User: Which surface of the target, a CopC domain-containing protein from Alphaproteobacteria, does this antibody Fv cover?

Target: MKVKLGAGLVTAAFLCMSAGAAFAHSFLVDASPSAKDHVAASPKLVKLRFGGGVEAAYSTIAILGADGKTIVEGAKGAPDKPRELTLDAPDLAAGKYTVKYRVLSSDGHIVEGKYEFTVDAH

Starting design: VH: QVQLVQSGAEVKKPGSSVKVSCKASGYTFTDSIINWVRQAPGQGLEYLGIIFTKDGFTNYNEKFKGRVTITADKSTSTAYMELSSLRSEDTAVYYCARDYLSGGYLPDPFDVWGQGTMVTVSS VL: DVVMTQSPLSLPVTLGQPASISCRSSQSLLDSDGNTRLYWFQQRPGQSPRRLIYQGSNRASGVPDRFSGSGSGTDFTLKISRVEAEDVGVYYCMQALQAPPTFGQGTKLEIK

A model of the two together, with the target as the first chain:
């Protein structure tokens, strides 16, 4: 009891916080659909997860068609998922699509990127 | 002192366009987002859109997409809002307001407002 | 869009008496860091709005301490402990958690 009290907990907490701070830029970490995915049916939702907190009120996700024109855009956040943004997708026909995002991280940086996914013919 | 100064009142005919300016002073213009909001006579506040002054990125209220254009000129520290295809319902006071981006912190929304620009649309 | 609902819409108050304005949001305004993304503005007759309260309860610079904001989640209140003649105007709540930012309908405060 007396030997293990508190020491490991304090050290682990500080290291986790420091590691999080070192990755302050909110790079895209995960996506659904993800880059180069082939999906069998139109996704209901685009979900992006970032390495740090993001500000939904100042961020945008867009789905672009093969012609480069915007099909839909927006961004929704959830209070319990500070690193995630979502965009409801309309019914997408079979074809290639681009997800484009511009995100304000909670540390004040703009993170931009794009990737493609494909909706397969049904 | 931080200040947003808007262009003067305008009277416009239906079908025309109006462009309202918003000149910032007393701070680094590129540390801000400029919001545009309007208020019809006797009515509440209605959001039009924003511009990130650093790179010119805009986001518009869907109600006004296709009619509103927001721009910024970093060399003059001035934001602009243009509303086209004007109707009598667009008669309102138009405001710019700042969200301050204090380097790596949460935006500080609507902390400074312009004095407003009355736009009257009549035949 | 997040709907912001204020009550009352008209608020006549006797000088020196307290006033209370309610604001309700259609979803929680509490972010993951514990900040409440709710703001209050005052618009005096013939003037542009000015910010009174940021992040639910913090007074903006130059705002008298008779103004206070409270509440959490979806229910918020602006209080004026002793109404003065200069407090006449319209008061708006606004959320800035989700795009687009949205305002309540406004509460017109008058001296009776």
């Amino acid at each position: 009891m007396k030997v293990k009290l508190g020491a490991g907990l304090v050290t682990a907490a500080f290291l986790c916080m420091s590691a999080g701070a070192a990755f302050a830029h909110s790079f895209l970490v995960d996506a659904s659909p993800s880059a180069k995915d082939h999906v069998a049916a139109s996704p209901k939702l685009v979900k992006l997860r970032f390495g740090g907190g993001v500000e939904a009120a100042y961020s945008t996700i867009a789905i672009l068609g093969a012609d480069g024109k915007t099909i839909v855009e927006g961004a929704k956040g959830a209070p319990d998922k500070p690193r995630e943004l979502t965009l409801d997708a309309p019914d997408l026909a079979a074809g290639k699509y681009t997800v484009k995002y511009r995100v304000l991280s909670s540390d004040g940086h703009i993170v931009e990127g794009k990737y493609e996914f494909t909706v397969d013919a049904h | 002192q931080v200040q947003l100064v808007q262009s003067g009142a305008e009277v416009k005919k239906p079908g025309s366009s109006v462009k309202v300016s918003c000149k910032a002073s007393g701070y680094t213009f590129t540390d801000s987002i400029i919001n545009w909001v309007r208020q019809a006579p006797g009515q509440g506040l209605e959001y039009l859109g924003i511009i990130f002054t650093k790179d010119g990125f805009t986001n518009y209220n869907e109600k006004f997409k296709g009619r509103v254009t927001i721009t910024a000129d970093k060399s003059t520290s001035t934001a602009y809002m243009e509303l086209s295809s004007l109707r009598s319902e667009d008669t309102a006071v138009y405001y710019c307001a700042r969200d301050y981006l204090s380097g790596g912190y949460l935006p500080d929304p609507f902390d400074v407002w312009g004095q407003g620009t009355m736009v009257t649309v009549s035949s | 869009d997040v709907v912001m609902t204020q009550s009352p819409l008209s608020l006549p108050v006797t000088l020196g008496q307290p006033a209370s304005i309610s604001c309700r949001s259609s979803q929680s305004l509490l972010d993951s860091d514990g900040n409440t993304r709710l703001y209050w503005f005052q618009q005096r007759p013939g003037q542009s709005p000015r910010r009174l309260i940021y992040q639910g309860s913090n007074r903006a610079s130059g705002v008298p301490d008779r103004f206070s904001g409270s509440g959490s989640g979806t229910d918020f209140t602006l209080k004026i402990s002793r109404v003065e003649a200069e407090d006449v105007g319209v008061y708006y709540c606004m959320q800035a958690l989700q795009a687009p930012p949205t305002f309540g309908q406004g509460t017109k405060l008058e001296i009776k």

Advisor: Mostly loops, around target Glu55 to Tyr58 and Gly77, plus strands carrying Arg102, Leu104 and Ile110. Numbering is sequential along each chain, not an antibody scheme. All structures and binding effects here are computed, not measured.

User: The first round puts glutamine in place of heavy-chain Phe57 and methionine in place of heavy-chain Pro107. Would that disrupt binding?

Advisor: Phe57 rests against target Arg102, and Pro107 against target Tyr58 and Leu104. Yes, predicted binding suffers. No reliable pose emerges, and neither swap can be blamed alone.

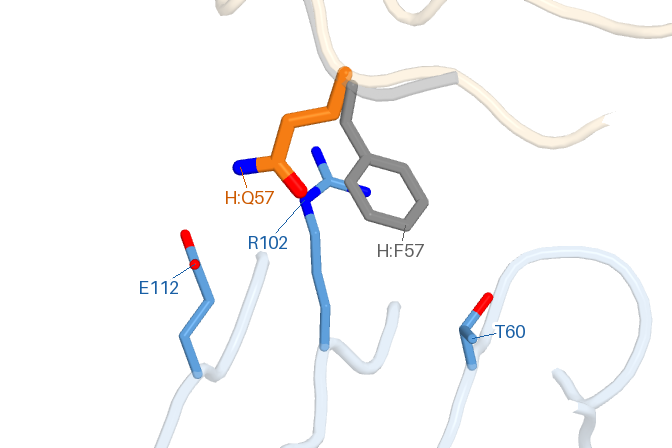
Glutamine (orange) in place of heavy-chain Phe57 (gray), overlaid on the earlier pose, with target Thr60, Arg102 and Glu112 (blue). These views use one predicted model apiece and draw its polar contacts as dashes; the description keeps to bonds found in a majority of the models.

User: Is leucine in place of heavy-chain Phe52 an upgrade or a downgrade?

Advisor: Phe52 touches target Tyr58, Arg102 and Ile110. A predicted downgrade. Leucine's placement is uncertain, but it may be unable to span all three as the ring does.

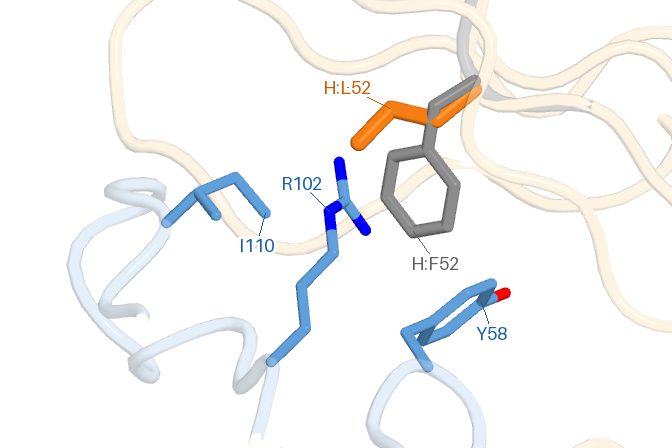
Leucine in place of heavy-chain Phe52, overlaid near target Tyr58, Arg102 and Ile110.

User: Would you expect asparagine in place of heavy-chain Phe57 to loosen the hold?

Advisor: This removes only the ring lying against target Arg102. Yes, the modelled hold loosens, with no dependable pose. Arginine's flat, charged end probably prefers an aromatic face to a small amide.

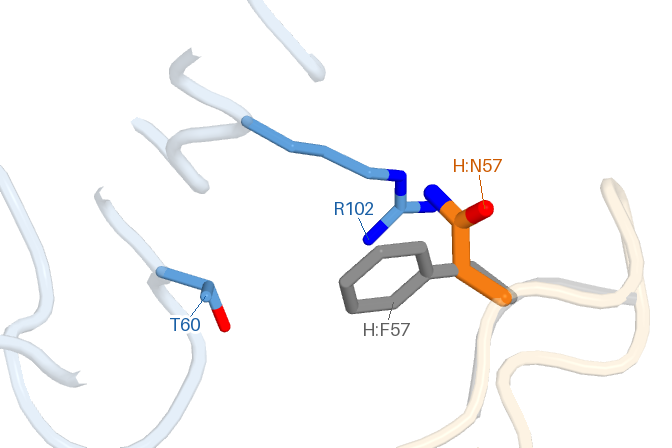
Asparagine in place of heavy-chain Phe57, overlaid near target Thr60 and Arg102.

User: What is the net effect of isoleucine in place of heavy-chain Tyr105 with glutamine in place of heavy-chain Pro107?

Advisor: Tyr105 grazes target Ser106, Asp107 and Gly108, while Pro107 meets target Tyr58 and Leu104. A net loss in predicted binding. The new contacts are unresolved, and either swap might unsettle this loop, CDR-H3.

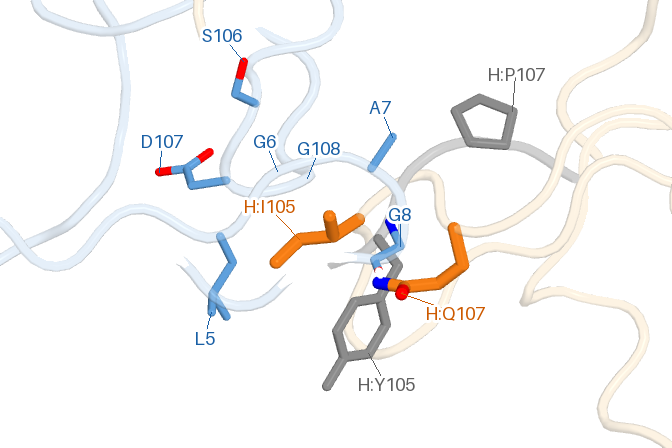
Isoleucine and glutamine in place of heavy-chain Tyr105 and Pro107, with target residues including Ser106, Asp107 and Gly108.

User: Would leucine in place of heavy-chain Phe52 plus glycine in place of heavy-chain Pro107 disrupt binding?

Advisor: Both original residues contact target Tyr58 and the strands beside it. Yes, binding is predicted to weaken, and the pose is uncertain. The leucine is unfavorable alone, so glycine's share is unknown.

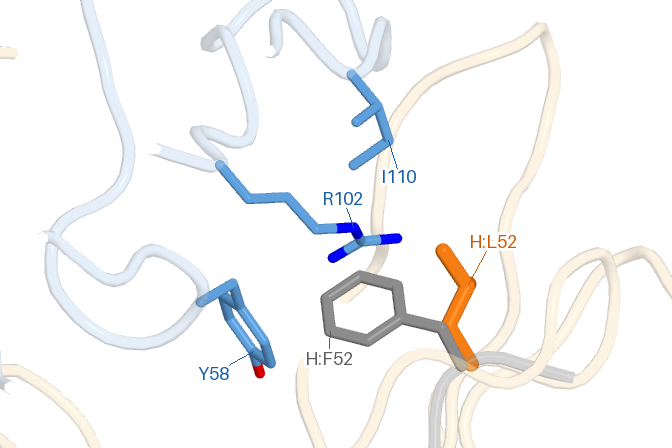
Leucine in place of heavy-chain Phe52, overlaid near target Tyr58, Arg102 and Ile110.

User: Upgrade or downgrade: glutamine in place of heavy-chain Phe57 with tryptophan in place of light-chain Leu30?

Advisor: Phe57 covers target Arg102, whereas Leu30 only brushes target Pro79. A computed downgrade, without a trustworthy pose. Losing the ring could explain every Phe57 result so far, though tryptophan may contribute.

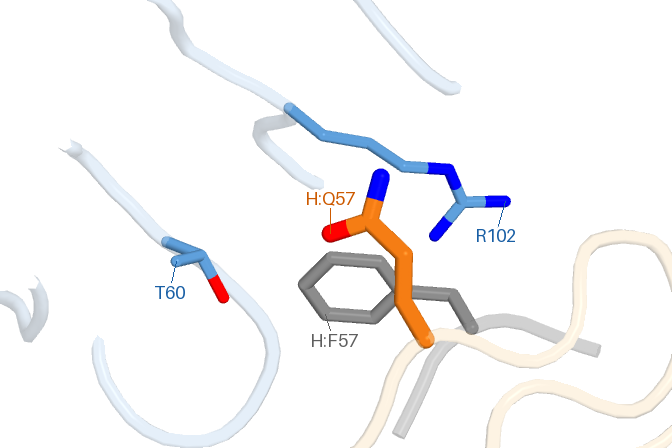
Glutamine in place of heavy-chain Phe57, with target Thr60 and Arg102.

User: Would alanine in place of heavy-chain Pro107 loosen the hold?

Advisor: This isolates the residue lying against target Tyr58 and Leu104. Yes, the predicted hold loosens. Alanine cannot be placed with confidence, but proline's ring plausibly supplies both contact and loop stiffness.

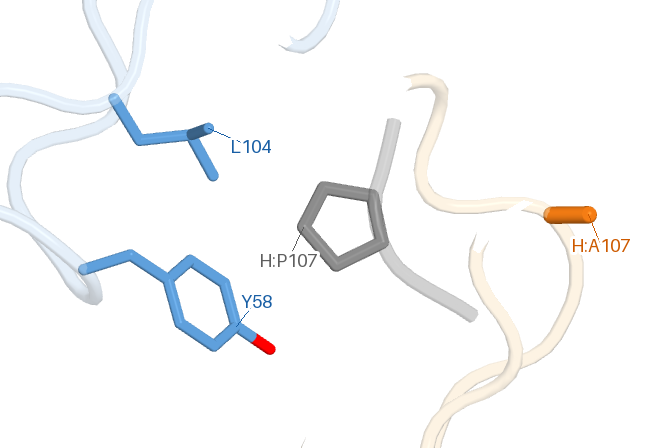
Alanine in place of heavy-chain Pro107, overlaid near target Tyr58 and Leu104.

User: What is the net effect of aspartate in place of heavy-chain Phe52?

Advisor: Phe52 bridges target Tyr58, Arg102 and Ile110. A net loss in modelled binding, with no settled pose. An acid could in principle pair with arginine, but this partly hydrophobic patch seems to need a broad ring.

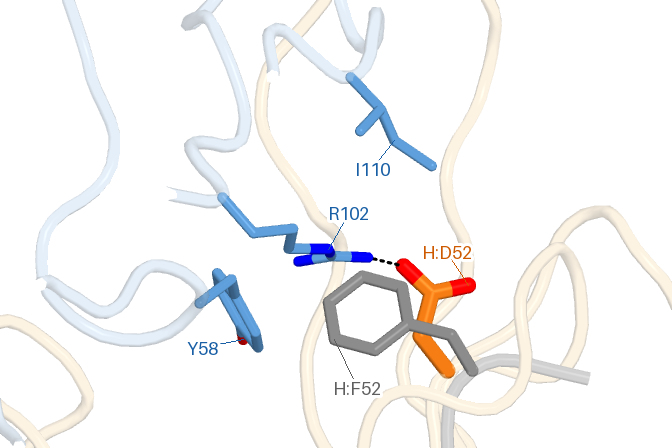
Aspartate in place of heavy-chain Phe52, with target Tyr58, Arg102 and Ile110.

User: Would lysine in place of heavy-chain Asp55 and leucine in place of heavy-chain Tyr105 disrupt binding?

Advisor: Asp55 forms a salt bridge with target Arg102, though near the like-charged Glu112. Tyr105 skims target Ser106 to Gly108. Yes, expected binding drops, so the starting design remains the current lead. The pose is unclear. Lysine may repel Arg102, but this round cannot separate the swaps.

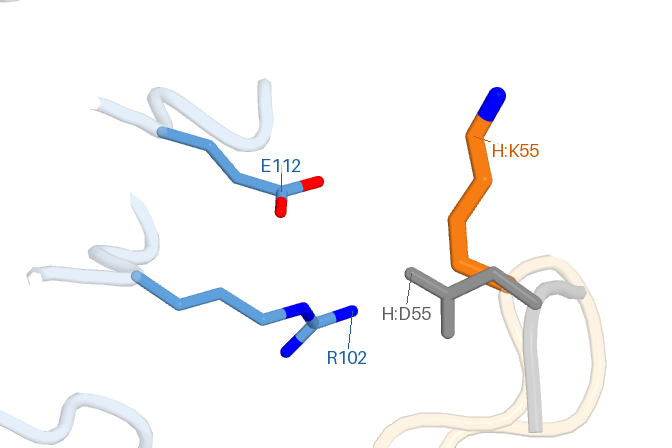
Lysine in place of heavy-chain Asp55, overlaid near target Arg102 and Glu112.

User: Is isoleucine in place of light-chain Ala96 an upgrade or a downgrade?

Advisor: Ala96 scarcely reaches target Ala57. A predicted upgrade, and this becomes the current lead. Isoleucine presses against target Tyr58, probably filling space that alanine leaves empty.

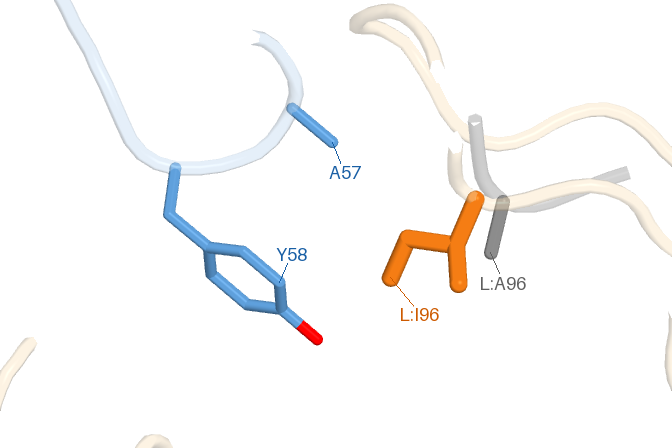
Isoleucine in place of light-chain Ala96, with target Ala57 and Tyr58.

User: Would you expect lysine in place of light-chain Asp31 to loosen that lead's hold?

Advisor: Asp31 makes only glancing contact with target Pro79. No, the modelled hold tightens greatly, and Lys31 joins Ile96 in the current lead. Lysine hydrogen-bonds to the backbone of target Val54. Its reach likely helps, and a positive charge may suit the neighborhood of target Glu55.

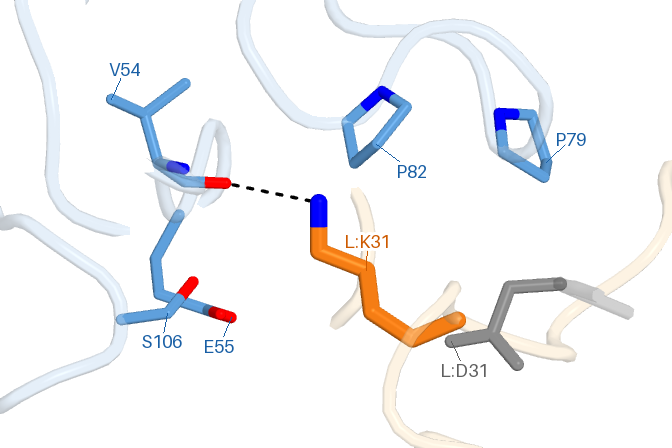
Lysine in place of light-chain Asp31, with target residues including Val54, Glu55 and Pro79.

User: What is the net effect of giving the current lead tryptophan in place of heavy-chain Leu106?

Advisor: Leu106 sits against target Glu55 and Ser106. A net loss in computed binding, so leucine stays. Tryptophan keeps both contacts and adds a backbone-to-backbone hydrogen bond with Ser106, while light-chain Leu97 gains contact with target Pro79. These contacts do not explain the loss.

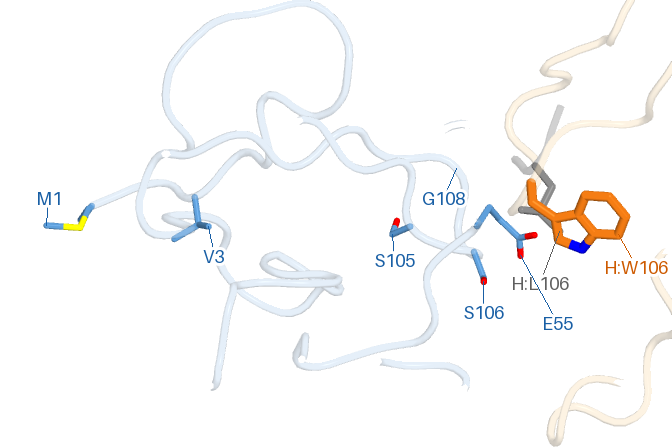
Tryptophan in place of heavy-chain Leu106, with target residues including Glu55, Ser105 and Ser106.

User: Would tyrosine in place of heavy-chain Leu106 disrupt binding?

Advisor: The leucine's partners are again target Glu55 and Ser106. No, predicted binding looks about the same, and the current lead stands. Tyrosine touches Glu55 and trades packing against Ser106 for a backbone hydrogen bond, while light-chain Leu97 again reaches target Pro79. The changes may roughly cancel.

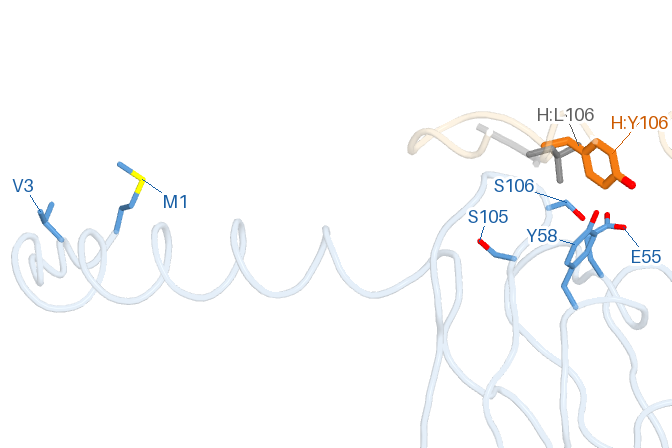
Tyrosine in place of heavy-chain Leu106, with target residues including Glu55, Tyr58 and Ser106.

User: Is tyrosine in place of heavy-chain Pro109, with phenylalanine in place of light-chain Leu97, an upgrade or a downgrade?

Advisor: Pro109 just brushes target Tyr58, and Leu97 shares a backbone hydrogen bond with target Ala57. A predicted upgrade, and both swaps enter the current lead.

Tyr109 hydrogen-bonds to target Glu55 and lies against it and Tyr58. Phe97 keeps the backbone bond and covers target Gly77, Ala78 and Pro79. Target Tyr58 also gains a hydrogen bond from heavy-chain Asn35 and contact with heavy-chain Ile50, while heavy-chain Pro107 leaves target Tyr58 and Leu104. The rings probably fill out the interface, but neither earns separate credit.

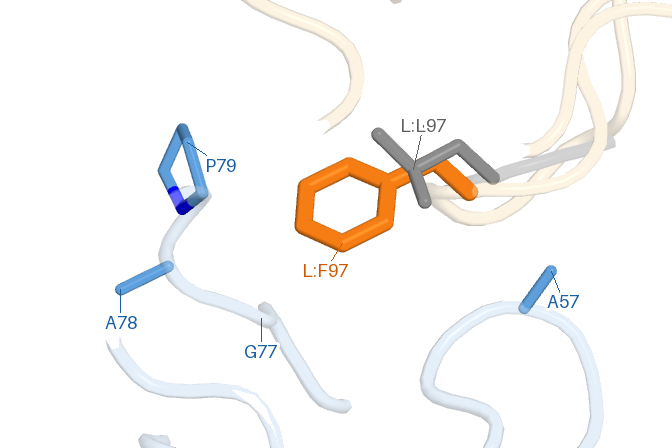
Phenylalanine in place of light-chain Leu97, with target Ala57, Gly77, Ala78 and Pro79.

User: Which design is best overall?

Advisor: That one, predicted to bind far better than the start. It carries heavy-chain Tyr109 and light-chain Lys31, Ile96 and Phe97.

Final design: VH: QVQLVQSGAEVKKPGSSVKVSCKASGYTFTDSIINWVRQAPGQGLEYLGIIFTKDGFTNYNEKFKGRVTITADKSTSTAYMELSSLRSEDTAVYYCARDYLSGGYLPDYFDVWGQGTMVTVSS VL: DVVMTQSPLSLPVTLGQPASISCRSSQSLLKSDGNTRLYWFQQRPGQSPRRLIYQGSNRASGVPDRFSGSGSGTDFTLKISRVEAEDVGVYYCMQIFQAPPTFGQGTKLEIK

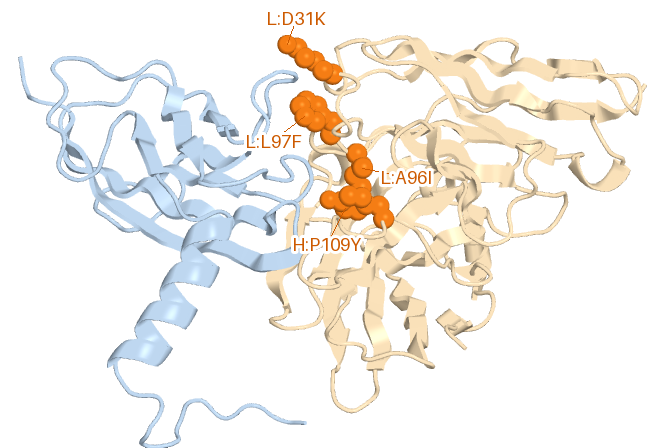
The whole final complex, with the target pale blue, the binder pale orange and the changed side chains as orange spheres.

User: What does this target want from a binder?

Advisor: The predictions favor surrounding target Tyr58 with hydrophobic side chains, including heavy-chain Ile33, Ile50 and Phe52 and light-chain Ile96, plus hydrogen bonds from heavy-chain Asn35 and Asp99. Target Arg102 suits aromatic rings at heavy-chain 52 and 57 beside the acidic heavy-chain Asp55. Target Glu55 takes a salt bridge from light-chain Arg37.

They also favor heavy-chain Tyr109 and light-chain Phe97 as a pair, reaching target Glu55 and the Gly77 loop. Lysine at light-chain 31 gives the largest predicted step, although its bond to target Val54 is not evident in the final complex.

They argue against losing either heavy-chain phenylalanine at 52 and 57, putting tryptophan at heavy-chain 106, or replacing heavy-chain Pro107, at least in the starting loop. Extra contacts alone do not guarantee better predicted binding.